Designing a minibinder for a chemoreceptor zinc-binding protein

The target is a chemoreceptor zinc-binding domain-containing protein from Pseudomonadota.

Target sequence: MKRIDIDSAIRLHTQWRRQFLNAFAGGAYADMPLSEHRGCTLGKMLNDAQGTYVASPEYKELVAIHDRFHALANDIVDLSNNGLGDSADLLLPELNEASHQLVGHLDKLREQR

Starting binder: MKMSRKERREERERKYKEAQVIIPILMIIIAKLKIKISKLEIKKAILEAEGSKKAKREIKKVNRQIRKVERELFKVKMEYYRANAEAMMQ

In silico complex, binder last:
């Protein structure tokens, strides 16, 4: 069973988000592998830690926020690919809020341990 | 010298708060620029229906105005994307 390396999790999420937003601004959404929510490095870390944290409310909340972040990212890509780029643009503040909540919950998890 | 965990958290919260102020402002500016383009496109469509030699000259002026507003819209959209990205909040 594996514990989550919180500093690495925050760094990798921020890196993934930065790469996504740069691709969005450049119009290259097709280059992002958004078909799997748990395909990112943080998603793999959460999946590997599942046995360690199964009963934890904090872990369940972290997984939910992570899933919501990627669902929003997928919605943005889908809207953009269907010619609804203005609608995709309007979801960016929600994506940013989900990211902020994710990092905040990772910080909280570190403090409780 | 690296930042402490507390300093990193405080910097992240500061950048987030700054973004929460600027993002709605940029959304309003983007909406206003899109309205301006729509008004110019309506003016162009009216001139196209008229079809006169004078109307054709006016269309060229309207097209230049549209391109100018489109360049401004692009710049403001880039600011909007930067405000939503963590790297741009630094």

All structures and binding effects here are computed, not measured.

1. Q: Consider K54E. Does it raise, lower, or preserve binding? A: It is predicted to preserve it. Binder position 54, in helix 2, makes no steady target contact as lysine or glutamate, which probably explains why reversing its charge matters little. The starting binder remains the working design.

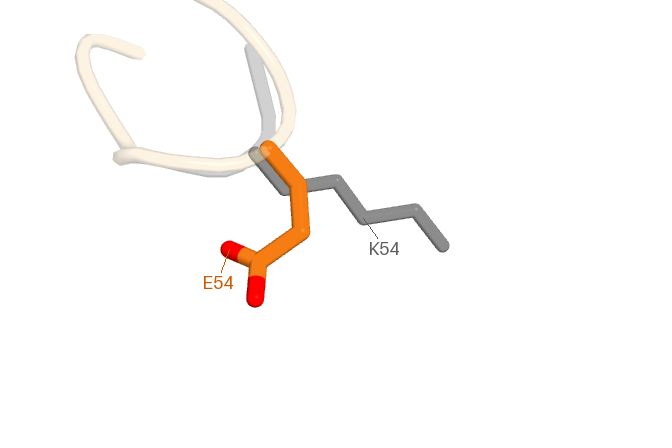
K54E, with the old binder laid onto the new pose, the old side chain gray and the new orange; target residues, blue in other close-ups, are too distant to draw. Dashes in these pictures mark polar contacts in a single prediction; the text counts only contacts that most of the models share.

2. Q: Would the E13F variant outcompete the working design for the target? A: No, it is expected to lose. Binder Glu13, in helix 1, hydrogen-bonds to target His100. Phenylalanine cannot supply that bond, which may be why the variant has no reliable pose. Glu13 stays.

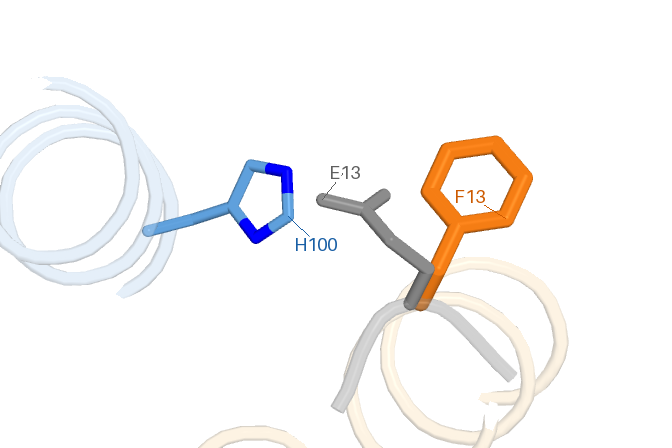
E13F beside target His100.

3. Q: Would dropping K77A from the panel mean missing a better binder? A: No, drop it; predicted binding declines. Binder Lys77, in helix 2, forms a salt bridge with target Asp86. Alanine has neither the charge nor the reach, and the variant's placement is uncertain, suggesting that the bridge helps position the helix.

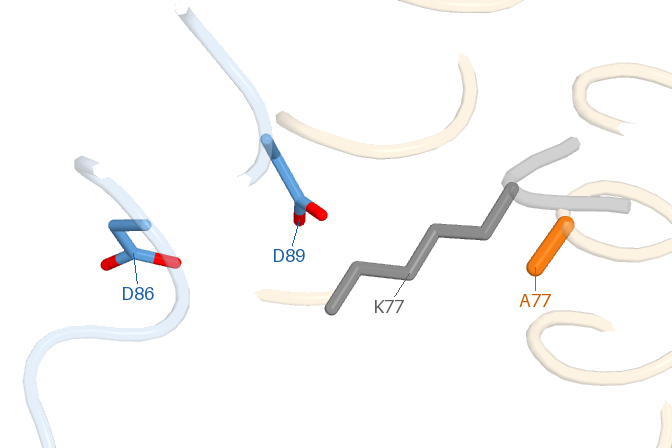
K77A with target Asp86 and Asp89.

4. Q: Could you tell me whether N84W makes this a weaker binder? A: Yes, a weaker one by prediction. Binder Asn84, in helix 2, rests against target Leu92. No convincing complex emerges with tryptophan, whose large rings may not fit there. Asn84 stays.

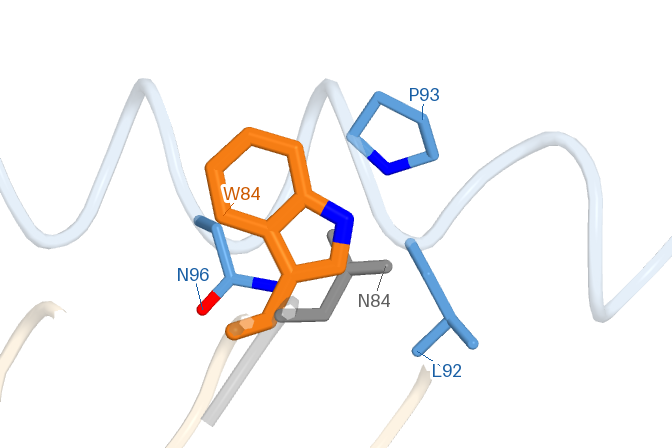
N84W with target Leu92, Pro93 and Asn96.

5. Q: If the Y80L+N84E variant were made, would it lose grip on the target? A: Yes, its modelled grip loosens. In binder helix 2, Tyr80 lies against target Asp89, Leu92 and Pro93 and hydrogen-bonds to the Asp89 backbone, while binder Asn84 touches target Leu92. Leucine removes the ring and hydroxyl, and glutamate brings charge toward a nonpolar side chain. Either could explain the lack of a dependable pose, and neither is kept.

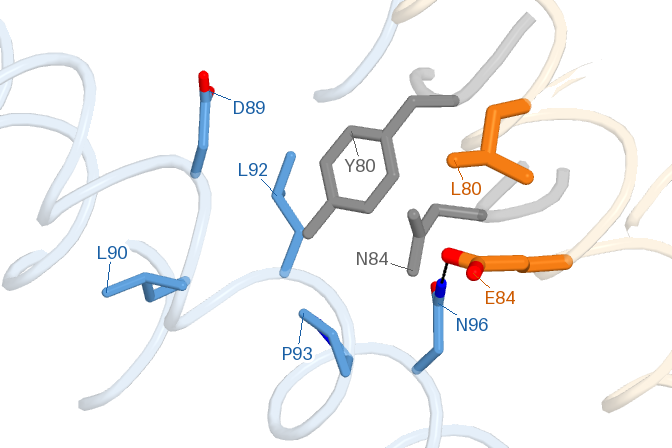
Y80L+N84E with target Asp89, Leu90, Leu92, Pro93 and Asn96.

6. Q: Sort M89P+Q90N into one of three bins: stronger binder, weaker binder, or no change. A: Stronger binder, by a large predicted margin. Neither original residue, in the binder's terminal loop, contacts the target steadily. Afterward Pro89 only grazes target Thr14, and Asn90 still has no steady partner, so direct contacts hardly explain the gain. Elsewhere, binder Glu13 now presses against target His100, binder Tyr16 meets target Asn96, and binder Asn84 gains a backbone hydrogen bond with target Arg17. Proline may restrain the tail and help seat the binder, but the two changes are not tested apart. Both enter the working design.

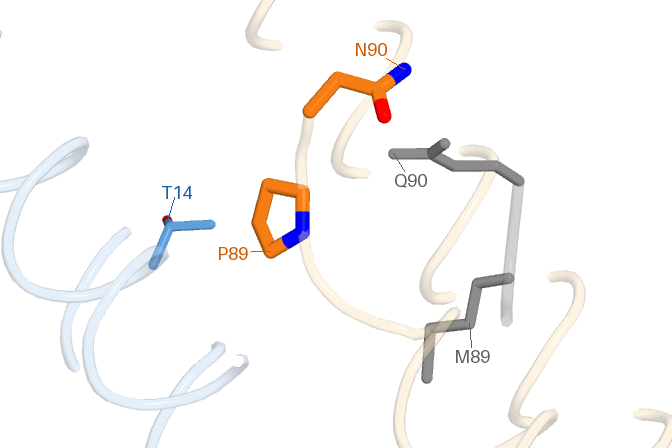
M89P+Q90N near target Thr14, with the old binder laid onto the new pose.

7. Q: Consider Y16F+Y81S. Does it raise, lower, or preserve binding? A: It lowers predicted binding sharply. Binder Tyr16, in helix 1, lies against target Asn96, Glu97 and His100 and hydrogen-bonds to Glu97. Binder Tyr81, in helix 2, covers target Ala25, Asp89 and Leu92 and hydrogen-bonds to Asp89. Phenylalanine lacks the hydroxyl, and serine lacks the ring and reach. The variant has no reliable pose and is discarded, with each change's share unknown.

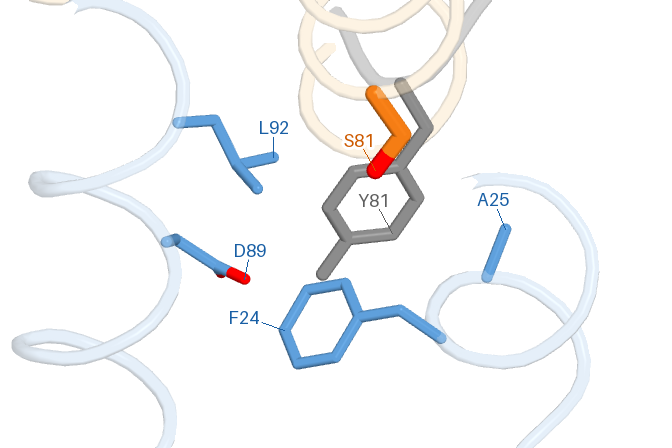
Y81S with target Phe24, Ala25, Asp89 and Leu92, the variant laid onto the earlier pose.

8. Q: Would Y16H+A85D outcompete the working design? A: No, it is expected to lose badly. Histidine is shorter than binder Tyr16 and may miss target Glu97. Binder Ala85, in helix 2, touches target Leu21 and has a backbone hydrogen bond with target Arg17, so aspartate would put charge at a nonpolar contact. Either change might account for the uncertain placement, and neither is kept.

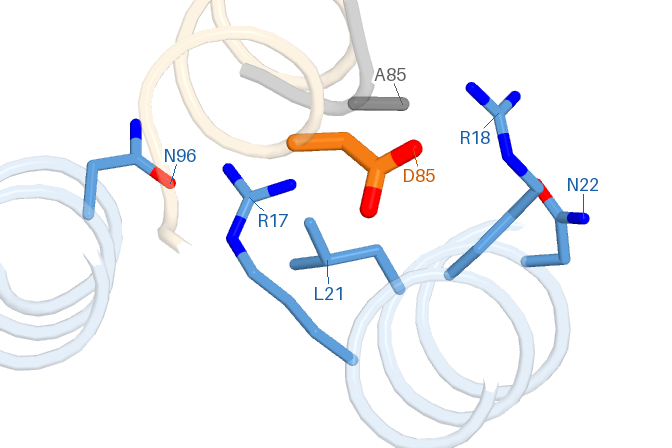
A85D with target Arg17, Arg18, Leu21, Asn22 and Asn96, the variant laid onto the earlier pose.

9. Q: Would leaving out A87S mean missing a better binder? A: No, leave it out; computed binding falls steeply. Binder Ala87, in helix 2, only brushes target Arg17 and Asn96. Serine hydrogen-bonds to that asparagine, and binder Tyr80 gains contact with target Pro93. However, hydrogen bonds disappear between binder Tyr16 and target Glu97, and between binder Asn84 and target Asn96. The new bond seems to come at the expense of more useful ones.

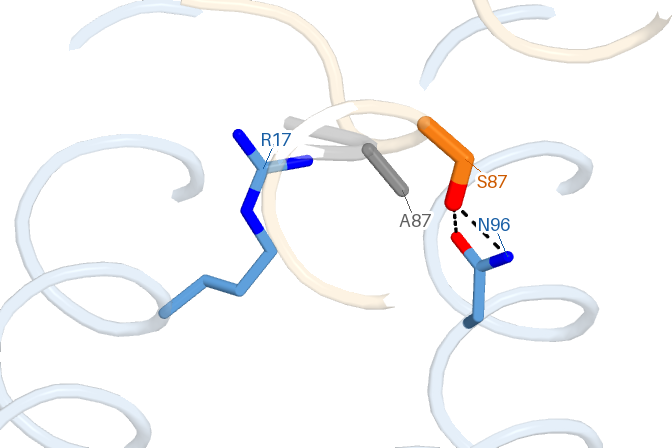
A87S with target Arg17 and Asn96.

10. Q: I wonder, does R12N+M27S make this a weaker binder? A: Yes, it is predicted to be much weaker. In binder helix 1, Arg12 leans on target Val103 and forms a salt bridge with target Asp107, whereas Met27 only skims target Leu90 and Pro93. The variant cannot be placed with confidence. Losing arginine's charge and length is a plausible cause, though M27S may contribute. Both original residues stay.

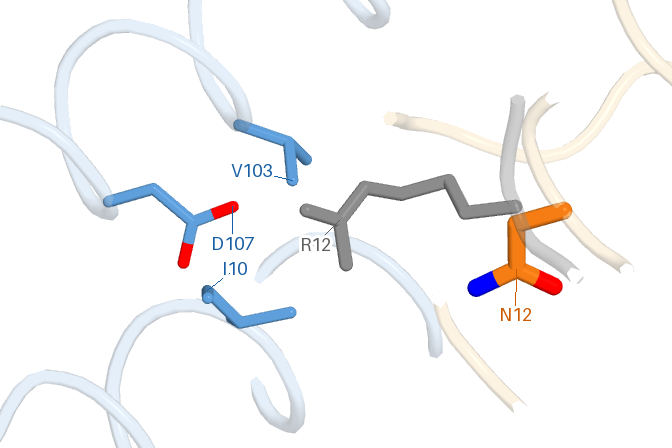
R12N with target Ile10, Val103 and Asp107.

11. Q: If the E13H variant were made, would it lose grip? A: Yes, its grip is expected to loosen. Binder Glu13 both rests on and hydrogen-bonds to target His100, which histidine scarcely reaches. Binder Tyr16 also loses its bond to target Glu97. Together with E13F, this suggests that a flexible carboxylate suits the site better than a ring. Glu13 stays.

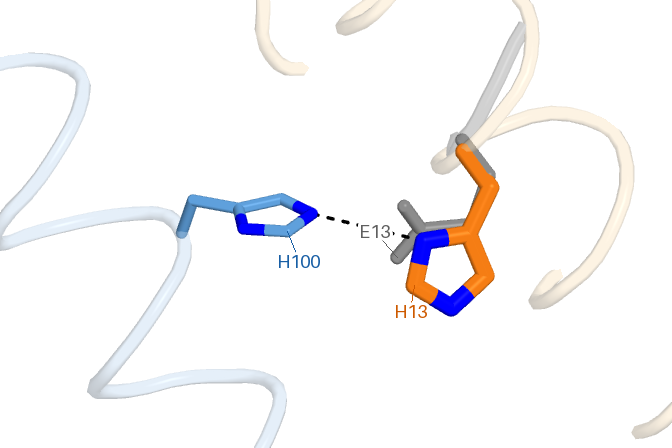
E13H beside target His100.

12. Q: Which bin takes Y16D: stronger binder, weaker binder, or no change? A: Weaker binder, with a large predicted loss. Aspartate removes the binder ring that spans target Asn96, Glu97 and His100, and its charge may repel Glu97. No dependable pose remains. This single change shows that Tyr16 matters in its own right, and the tyrosine stays.

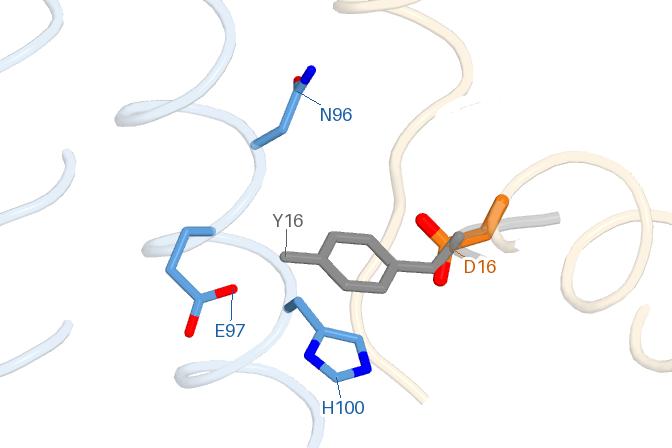
Y16D with target Asn96, Glu97 and His100, the variant laid onto the earlier pose.

13. Q: Consider A85V. Does it raise, lower, or preserve binding? A: It raises predicted binding. Binder Val85 keeps alanine's backbone bond with target Arg17 and contact with target Leu21, and also reaches target Arg18. Binder Asn84 adds a backbone hydrogen bond with target Asn96, and binder Asn90 hydrogen-bonds to target Arg18. A little more nonpolar bulk apparently fills available space. A85V joins the working design.

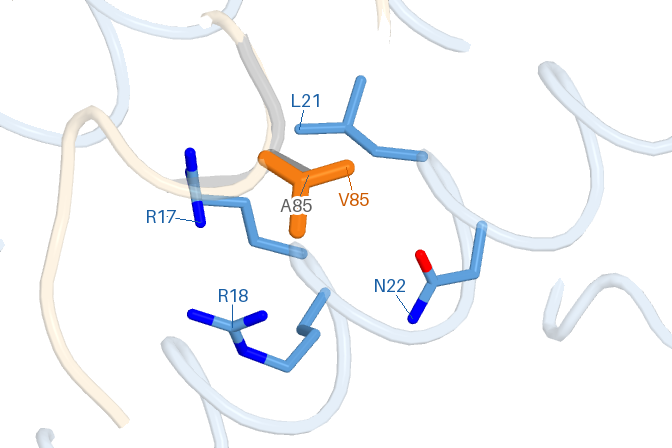
A85V with target Arg17, Arg18, Leu21 and Asn22.

14. Q: Would E86L+P89N outcompete the working design? A: No, it is predicted to fall far behind. Binder Glu86, in helix 2, forms a salt bridge with target Arg18, while binder Pro89 lightly touches target Thr14 and Arg18. Leucine cannot form the bridge, and asparagine may loosen the tail. The pose is uncertain and the two effects cannot be separated. Neither change is kept.

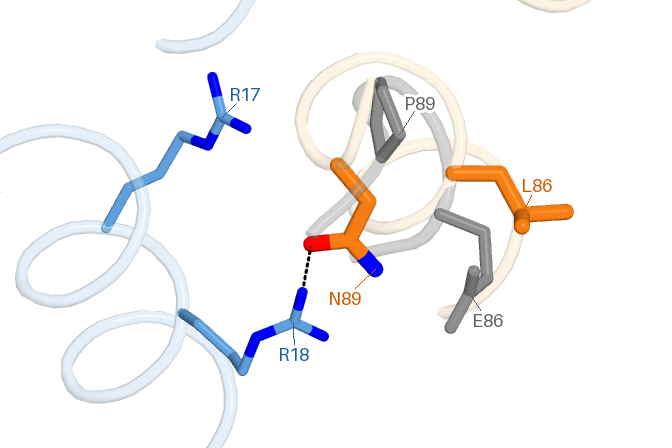
E86L+P89N with target Arg17 and Arg18.

15. Q: Would dropping Y80F+Y81F mean missing a better binder? A: No, drop it; modelled binding declines. Both binder rings keep their packing partners, and Phe81 adds target Phe24. Both hydrogen bonds to target Asp89 vanish, however, as does the backbone bond between binder Asn84 and target Asn96. At least one hydroxyl therefore seems useful.

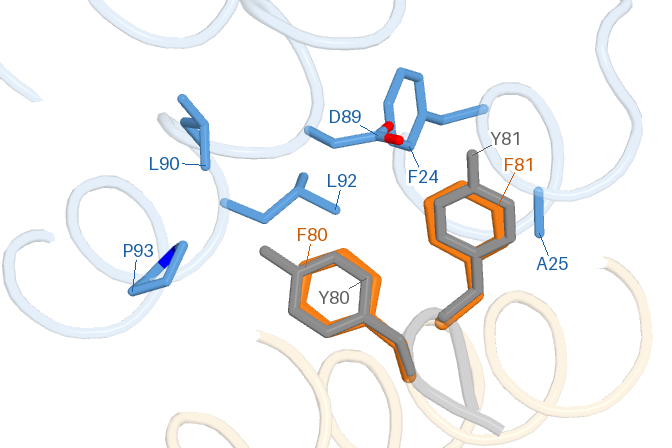
Y80F+Y81F with target Phe24, Ala25, Asp89, Leu90, Leu92 and Pro93.

16. Q: Could you tell me whether R9Y makes this a weaker binder? A: Not weaker, just about equivalent by prediction. Binder Arg9, in helix 1, sits near the similarly charged target Arg110. Tyrosine removes that pairing but only brushes target Asp107, suggesting that this position contributes little either way. Arg9 stays.

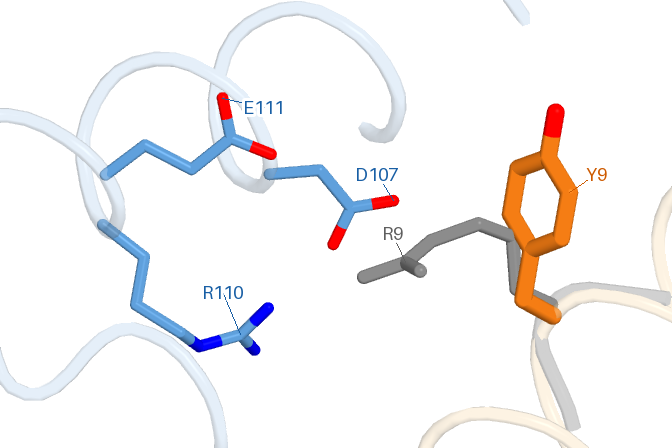
R9Y with target Asp107, Arg110 and Glu111.

17. Q: If the Y81I variant were made, would it lose grip? A: Yes, its computed grip loosens. Binder Ile81 touches target Phe24 and Ala25 but gives up tyrosine's contacts with target Asp89 and Leu92, including the hydrogen bond. Binder Tyr80 gains contact with target Pro93, apparently too little to compensate. Tyr81 stays.

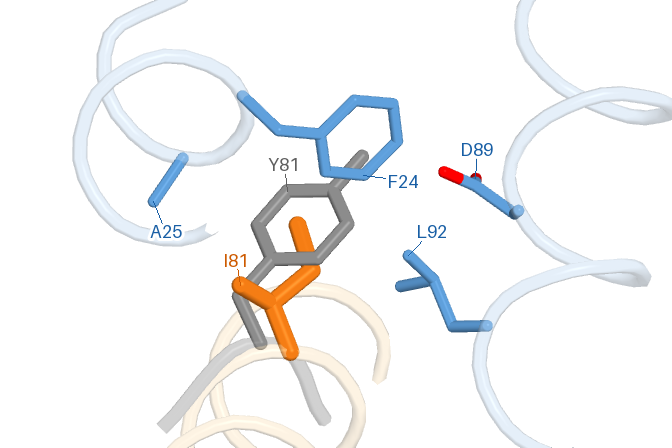
Y81I with target Phe24, Ala25, Asp89 and Leu92.

The best design overall carries A85V+M89P+Q90N. It has a confidently modelled interface and is predicted to bind far better than the starting binder.

Final sequence: MKMSRKERREERERKYKEAQVIIPILMIIIAKLKIKISKLEIKKAILEAEGSKKAKREIKKVNRQIRKVERELFKVKMEYYRANVEAMPN

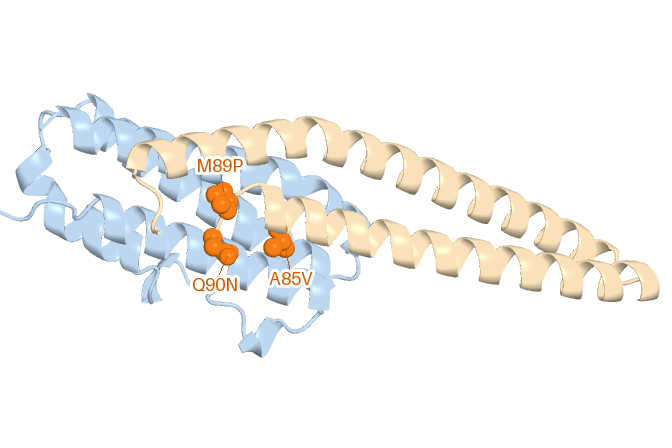
The final complex, with the target pale blue, the binder pale orange and the side chains changed by A85V+M89P+Q90N as orange spheres.

The predictions favor a binder that combines packing with matched polar groups along two helices. On binder helix 1, they favor a long positive side chain at 12 for target Asp107, glutamate at 13 for target His100, and tyrosine at 16 for target Asn96, Glu97 and His100. On binder helix 2, they favor lysine at 77 for target Asp86, tyrosines at 80 and 81 around target Asp89 and Leu92, and a compact asparagine at 84 for target Asn96.

Toward the binder's end, they favor valine at 85 against target Arg18 and Leu21, an acid at 86 for target Arg18, alanine at 87, and the Pro89 and Asn90 tail. Support for positions 12, 80, 86, 89 and 90 comes only from contacts and paired changes. Binder Met88, never varied, also lies against target Arg17, Ser99, His100 and Val103.

The predictions argue against removing these salt bridges, stripping the interface tyrosines of rings or hydroxyls, placing rings at binder positions 13 or 84, and adding a polar group at 87 that may disturb existing hydrogen bonds.